The target was a LysR family transcriptional regulator from Pseudomonadota.

Target sequence: MLDGMSIDQLRTFVAAVDEGSFSAAGRKLHRAQSVVSATLANLESQVGFPLFDRTGRFPKLTEAGIALLEAARHVTDGMDAFKAKARTLAEGLEPELAVSVDVMFPIENLTVAVKEFHKTFPATPLHLYVEPLGGGASTVTFRALSGGDYRFAT

Starting nanobody binder, numbered sequentially along the chain: QVQLQESGGGLVQPGGSLRLSCAASGRTFSRYAMGWFRQAPGKGREFVASINAGDGDTDYTDSVKGRFTISRDNAKNTMYLQMNNLKPEDTATYYCARSSVGIFSDNEDYLDHWGQGTQVTVSS

The two are predicted to dock like this:
Amino acid sequence: MLDGMSIDQLRTFVAAVDEGSFSAAGRKLHRAQSVVSATLANLESQVGFPLFDRTGRFPKLTEAGIALLEAARHVTDGMDAFKAKARTLAEGLEPELAVSVDVMFPIENLTVAVKEFHKTFPATPLHLYVEPLGGGASTVTFRALSGGDYRFAT
Amino acid sequence: QVQLQESGGGLVQPGGSLRLSCAASGRTFSRYAMGWFRQAPGKGREFVASINAGDGDTDYTDSVKGRFTISRDNAKNTMYLQMNNLKPEDTATYYCARSSVGIFSDNEDYLDHWGQGTQVTVSS
């Protein structure tokens, strides 16, 4: 039944077609060729028709396989977009963060704050601004998309 | 735009050999499966041989198996068909075709580019 289908099966199908063989798909996906073959056989069982013609020495793509390829790409692309959005939200509320520091702020303490920022948000670009923010400030503020701030006291 | 150009056809005696070439313009030649088809006078076009992307897995129609060898040189964007022990029934116009994907399909609706053809004539 179609309800048992998985994104992993669709990724395996797209990889086999694009890489030119089940073996090459296995190398791209870091899986044994036998696992690729079994995954594709299970997918074919669930859709109810072959996607590959296996009567020759090497698999060929059937008409049904070609017809479903673009649908499979659309699904895998959509999952990739979902994962990218989720990753952005997990790493912070902004695709990039801005940080403003007082001109009087010690450079050594700024370096520590940037290192801690990178540990927390390793994939988020950081824009640094040095401004006269008001005398005596000893914090660094990272502004998040949610409107919250991340402050580091030194 | 991709363009395919065959060459290497000609007149040859039975038992002779020819090597056909298919030069592809454009980028990403290595990503696509390629194939050879032929059409004899008064007959439909038929599959001859194919070569996939990646590992270069090949397939042949039964009548040419053991006599023809398909190969590709991705650095030169060129596919080849070595034809040995040619027979009069091999006389045809030979076409190269490109698949839109890395695994070959012999459904012509999914071959997105075709060459103009090169004539092979096997006659005494």

Every structure and effect described here was predicted by computer rather than measured.

The first design carried the replacement I103M in the binder's CDR3 loop. I103 had rested against target residues A16, V17, G20, F52, K60 and L61, with a hydrogen bond between its backbone and that of V17. Predicted affinity rose, and this became the working design. M103 kept the hydrogen bond and most of the packing, exchanging target A16 for S21, while binder S105 gained contact with target L61. The flexible, unbranched methionine probably fitted this largely nonpolar patch better than isoleucine did.

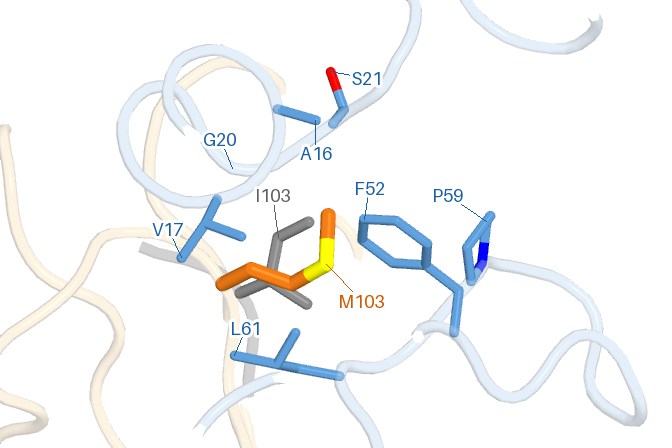
I103M is shown among target A16, V17, G20, S21, F52 and L61, with the old side chain gray, the new one orange and target residues blue. In every panel, a dashed line is a polar contact in that particular model; a bond that most other predictions lack is treated as absent in the text.

The next design, Y110F, removed the hydroxyl from a CDR3 tyrosine that lay against target I66. Predicted affinity stayed about the same, so Y110 was retained. The phenylalanine touched target L61 and L69 as well as I66, but this wider hydrophobic contact brought no evident benefit. The hydroxyl appeared to contribute little.

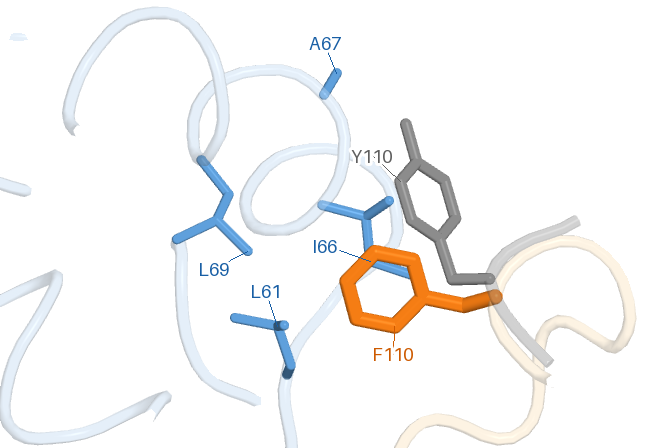
Y110F is shown with target L61, I66, A67 and L69.

Also in CDR3, N107 packed against E63 on a target helix, and N107L exchanged its amide for a nonpolar group of similar size. There was little change in predicted affinity, and the working design stood. Leucine still lay against target E63, which suggested that this contact did not require a polar side chain.

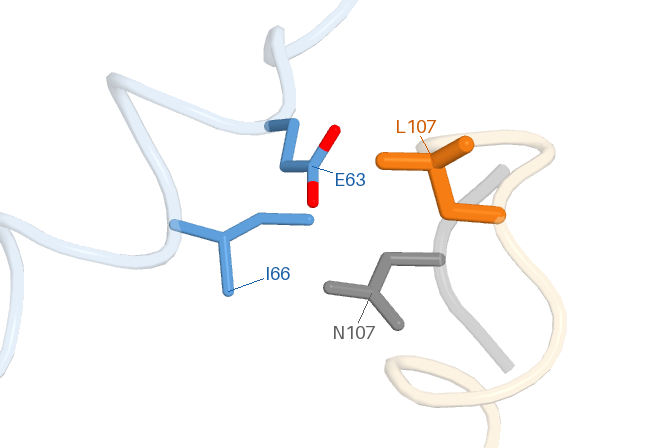
N107L appears beside target E63 and I66.

In the binder's CDR2 loop, D57S shortened an aspartate that rested on target F58. Predicted affinity fell sharply. Serine still touched F58, and binder G54 gained a backbone hydrogen bond with target E19, but the salt bridges from binder D55 to target R27 and from binder D106 to target K60 were lost. A smaller side chain may have supported the loop less well against the aromatic ring.

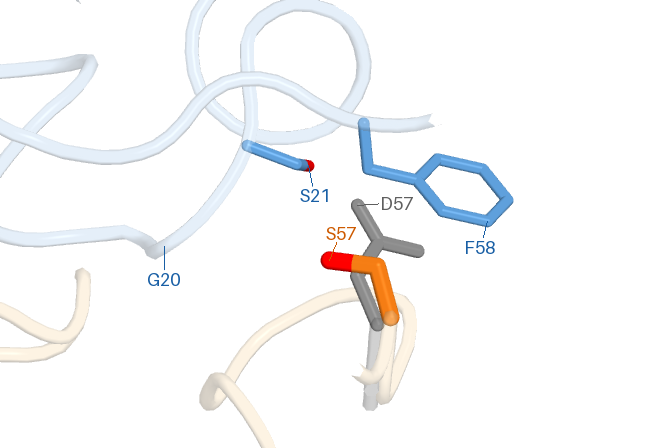
D57S is drawn with target G20, S21 and F58.

D57Y replaced the same aspartate, again beside target F58, with a large aromatic residue. Predicted affinity held roughly level, and D57 stayed. Tyrosine contacted target S21 as well as F58, while the backbone hydrogen bond from binder F104 to target L61 and the salt bridge from binder D106 to target K60 disappeared. The added packing may have offset those losses, and a negative charge at position 57 seemed dispensable.

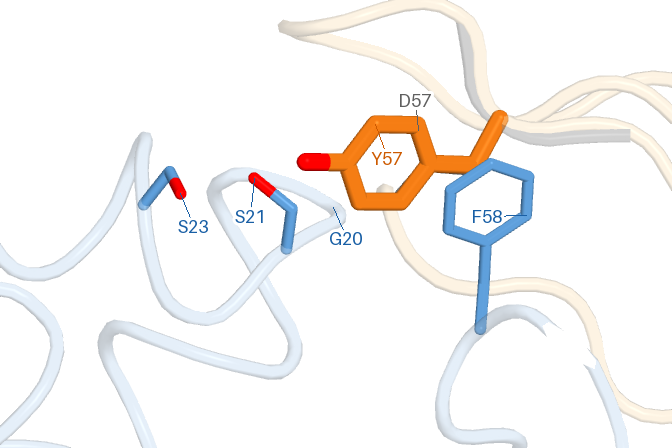
D57Y is shown near target G20, S21, S23 and F58.

N52L altered a CDR2 asparagine that both packed against target G20 and formed a hydrogen bond to its backbone. The result was a large fall in predicted affinity. The binder could not be placed reliably on the target, so its new contacts were unknown. Leucine is close to asparagine in size but cannot form side-chain hydrogen bonds, making the loss of that bond a plausible cause.

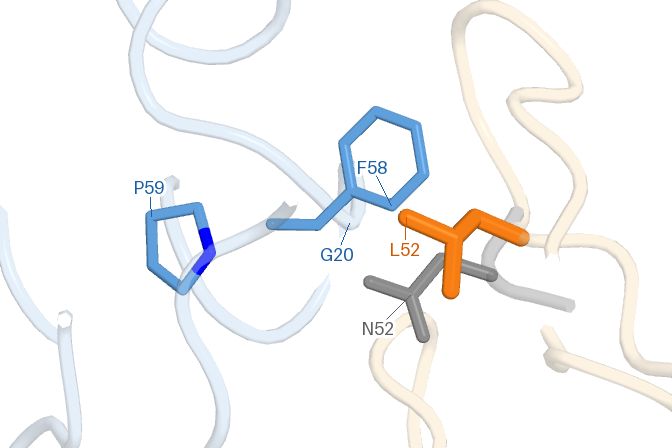
N52L appears with target G20, F58 and P59.

With D57A, the binder's aspartate against target F58 was trimmed to a methyl group. Predicted affinity fell steeply. Alanine remained in contact with F58, and binder S105 lost its contact with target L61. These modest changes did not explain so large a fall, although the parallel with serine suggested that a very small residue was insufficient here.

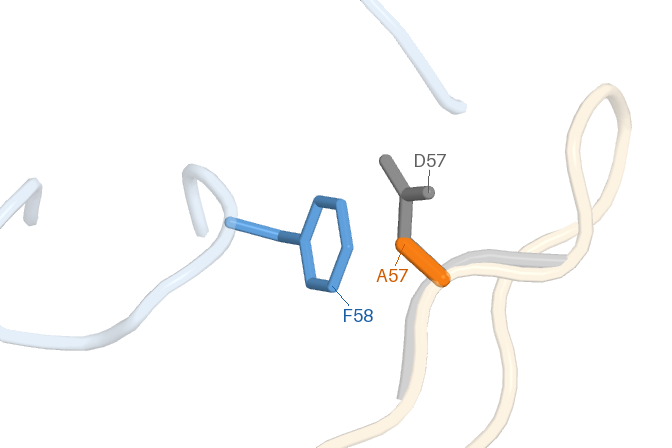
D57A is shown beside target F58, with the old binder laid onto the new pose.

The replacement N107E put an acidic residue in place of the CDR3 asparagine that touched target E63. This time predicted affinity fell. The glutamate packed against target E63 and I66, bringing its negative charge close to that of E63. Since neutral leucine had been tolerated, repulsion between like charges was the likeliest explanation.

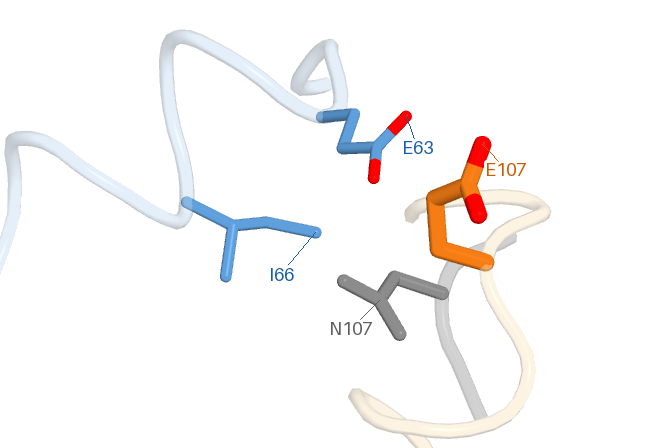
N107E is drawn with target E63 and I66.

A53 in CDR2 only grazed target E19 and G20, and the next design made the replacement A53P. Predicted affinity fell by a wide margin. Proline packed against target G20, while binder S105 no longer reached target L61. Proline adds bulk and restricts the backbone, and either effect could have disturbed a loop lying so close to the target.

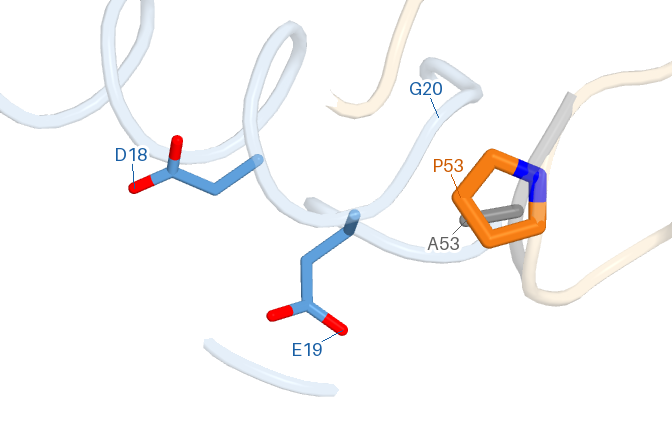
A53P is shown alongside target D18, E19 and G20.

D57K reversed the charge of the binder residue that lay on target F58. Predicted affinity fell far below that of the working design, and no dependable arrangement of the complex emerged. Loss of the negative charge alone was an unlikely cause, because tyrosine had been tolerated. The long, positively charged lysine may have been a poor partner for this surface, which also included target K60.

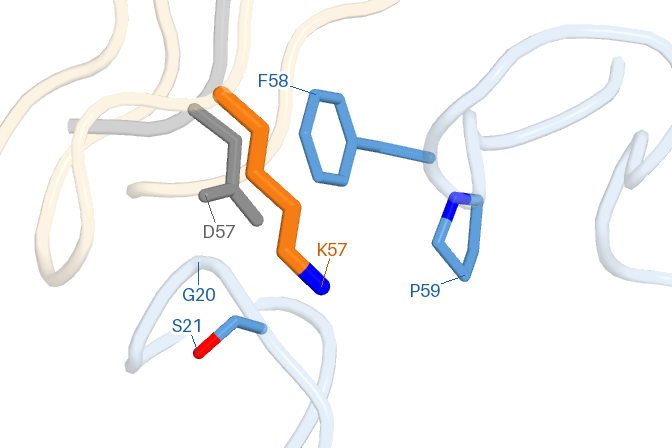
D57K appears among target G20, S21, F58 and P59.

In A53L, a branched hydrophobic side chain replaced the CDR2 alanine that brushed target E19 and G20. A steep fall in predicted affinity followed. Leucine made only glancing contact with target D18, E19 and G20. Binder G54 gained a backbone hydrogen bond with target E19, but binder N52, M103 and S105 lost their packing against target G20, S21 and L61, respectively. As with proline, the larger residue may have interfered with the seating of the binder.

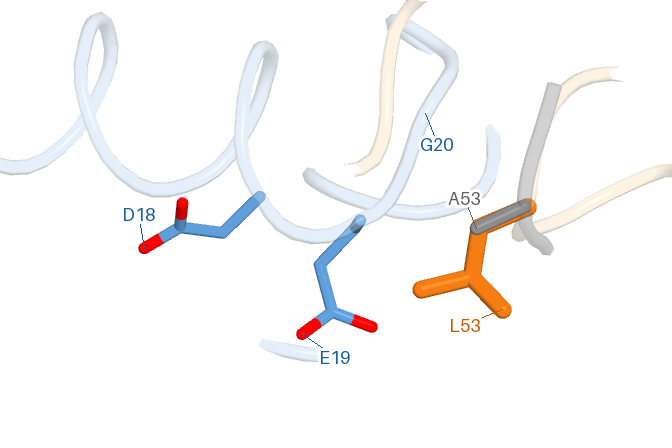
A53L is drawn next to target D18, E19 and G20.

D109 in CDR3 had no consistent contact with the target, and D109R made it longer and positively charged. Predicted affinity was essentially unchanged, so the replacement was not kept. Arginine formed a salt bridge with target E63, but binder N107 lost its packing on that residue and binder S105 lost contact with target L61. The gain and the losses may have roughly cancelled.

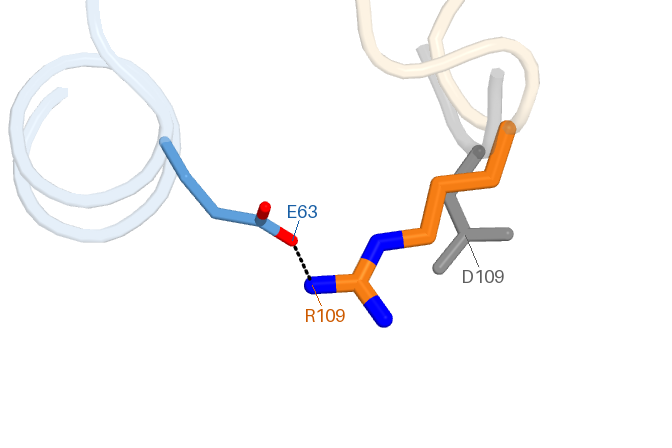
D109R is shown with target E63.

G102N added a side chain to a CDR3 glycine whose backbone was hydrogen-bonded to that of target V17. Predicted affinity fell greatly, and the binder's position became too uncertain for contacts to be assigned. Glycine permits close approach between backbones and adopts conformations that are difficult for most residues. Either property could have been needed here.

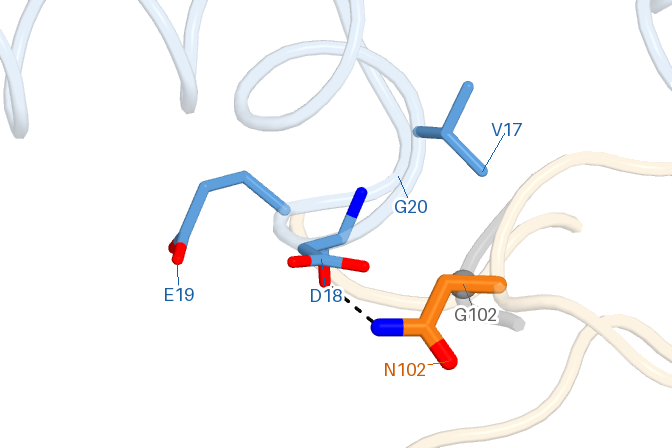
G102N appears beside target V17, D18, E19 and G20.

The neighboring binder residue, M103, packed against target V17, G20, S21, F52, K60 and L61 and shared a backbone hydrogen bond with V17. When M103T substituted a shorter, polar side chain, predicted affinity fell sharply. The prediction gave no trustworthy placement of the binder. Threonine was probably too small and too polar to fill the space that isoleucine and methionine had occupied.

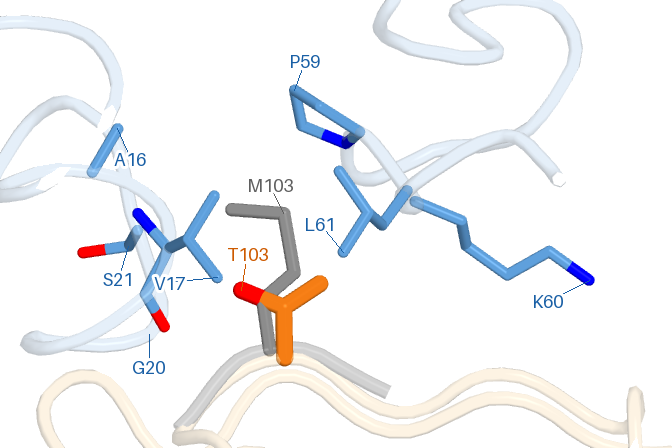
M103T is shown with target A16, V17, G20, S21, K60 and L61, with the variant laid onto the earlier design's pose.

D106S placed a small, neutral residue where a CDR3 aspartate had formed a salt bridge with target K60. Predicted affinity rose, and the working design now carried both I103M and D106S. Serine made no persistent target contact. Binder M103 also lost its packing against target K60, and binder F104 lost its backbone hydrogen bond with target L61, so the contacts did not explain the rise. One possibility was that the salt bridge had not repaid the cost of drawing the aspartate partly out of water.

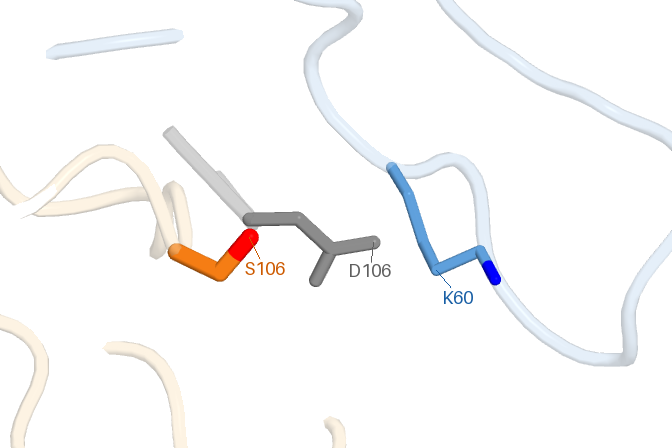
D106S is drawn near target K60.

On this new background, Y110A removed the CDR3 aromatic ring that rested against target I66. Predicted affinity scarcely moved, and the working design kept its tyrosine. Alanine still touched I66. Binder M103 gained packing against target F22 and K60, and the backbone hydrogen bond between binder F104 and target L61 returned. Together with Y110F, this suggested that neither the hydroxyl nor the ring was essential, although the gains elsewhere may have compensated.

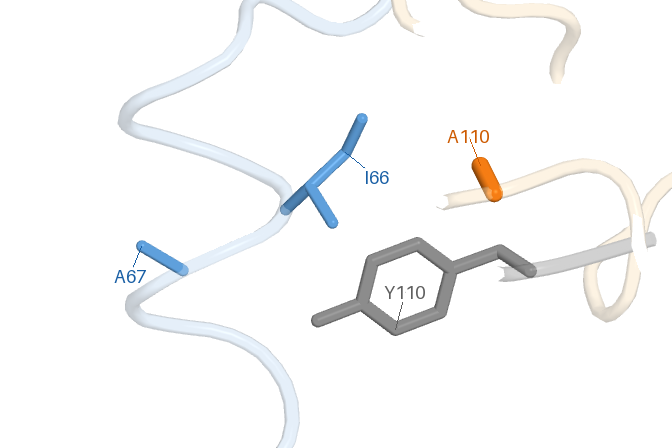
Y110A appears with target I66 and A67.

G54D introduced an acidic side chain at a CDR2 glycine that, in the working design, shared a backbone hydrogen bond with target E19. Predicted affinity fell. The aspartate formed a hydrogen bond to target S21, packed against target A24 and made a salt bridge with target R27, while binder G102 gained a backbone hydrogen bond with target D18. However, the bond to E19 was lost, as was the packing of binder N52 against target G20. The close fit allowed by glycine may have been worth more than the new interactions.

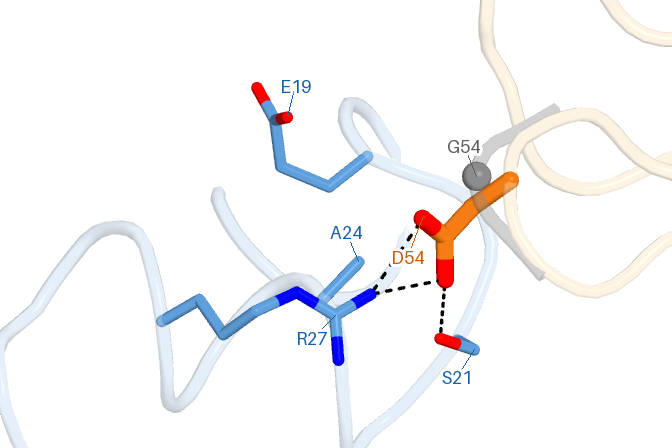
G54D is shown among target E19, S21, A24 and R27.

D57N converted the binder's aspartate on target F58 into a neutral amide of almost the same shape. Predicted affinity remained about level, and the working design was left as it was. Asparagine preserved the contact with F58. This supported the inference that position 57 needed enough bulk against the ring, without requiring a negative charge.

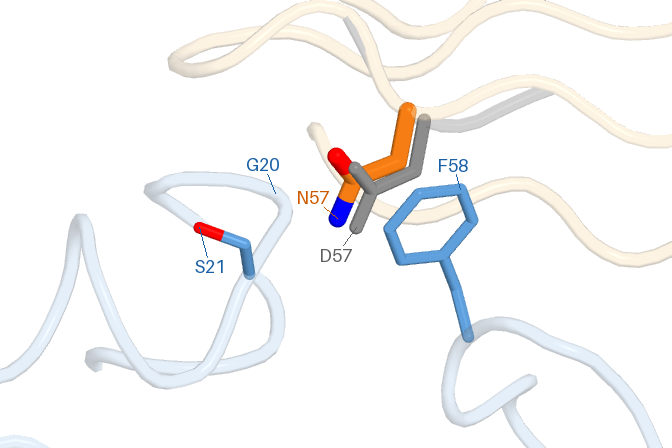
D57N is drawn beside target G20, S21 and F58.

The best design overall combined I103M and D106S. Its predicted affinity was far higher than that of the starting nanobody, and its interface was modelled with moderate confidence.

Final binder sequence: QVQLQESGGGLVQPGGSLRLSCAASGRTFSRYAMGWFRQAPGKGREFVASINAGDGDTDYTDSVKGRFTISRDNAKNTMYLQMNNLKPEDTATYYCARSSVGMFSSNEDYLDHWGQGTQVTVSS

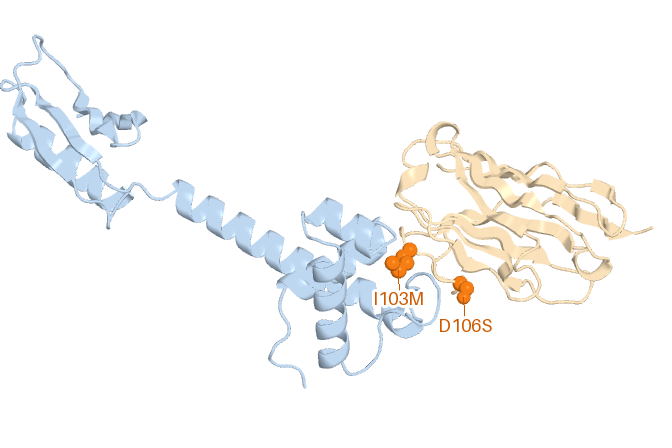
The whole final complex is shown with the target pale blue, the binder pale orange and the side chains introduced by I103M and D106S as orange spheres.

Against this target, the predictions favored a binder whose CDR3 lay close to the end of the helix containing target V17. Binder positions 102 and 103 both formed backbone hydrogen bonds with that residue. Glycine was favored at 102, and a sizeable hydrophobic side chain at 103 to reach target V17, F52 and L61. Methionine did better there than isoleucine, and threonine did much worse.

In CDR2, the predictions favored a hydrogen-bonding asparagine at 52, followed by small residues, A53 and G54, beside target E19 and G20. Binder position 57 accepted aspartate, asparagine or tyrosine against target F58, whereas alanine, serine and lysine were strongly disfavored. Binder D55 and D59 formed modelled salt bridges with target R27 and K60, respectively, although neither was tested by replacement.

The binder positions facing target E63 and I66 were more tolerant, with leucine at 107, arginine at 109 and phenylalanine or alanine at 110 making little difference. Nearby, serine was preferred to aspartate at binder position 106. The predictions argued against placing a negative charge at 107 beside target E63, and against enlarging binder residues 53, 54 or 102, even where the larger side chain made new contacts.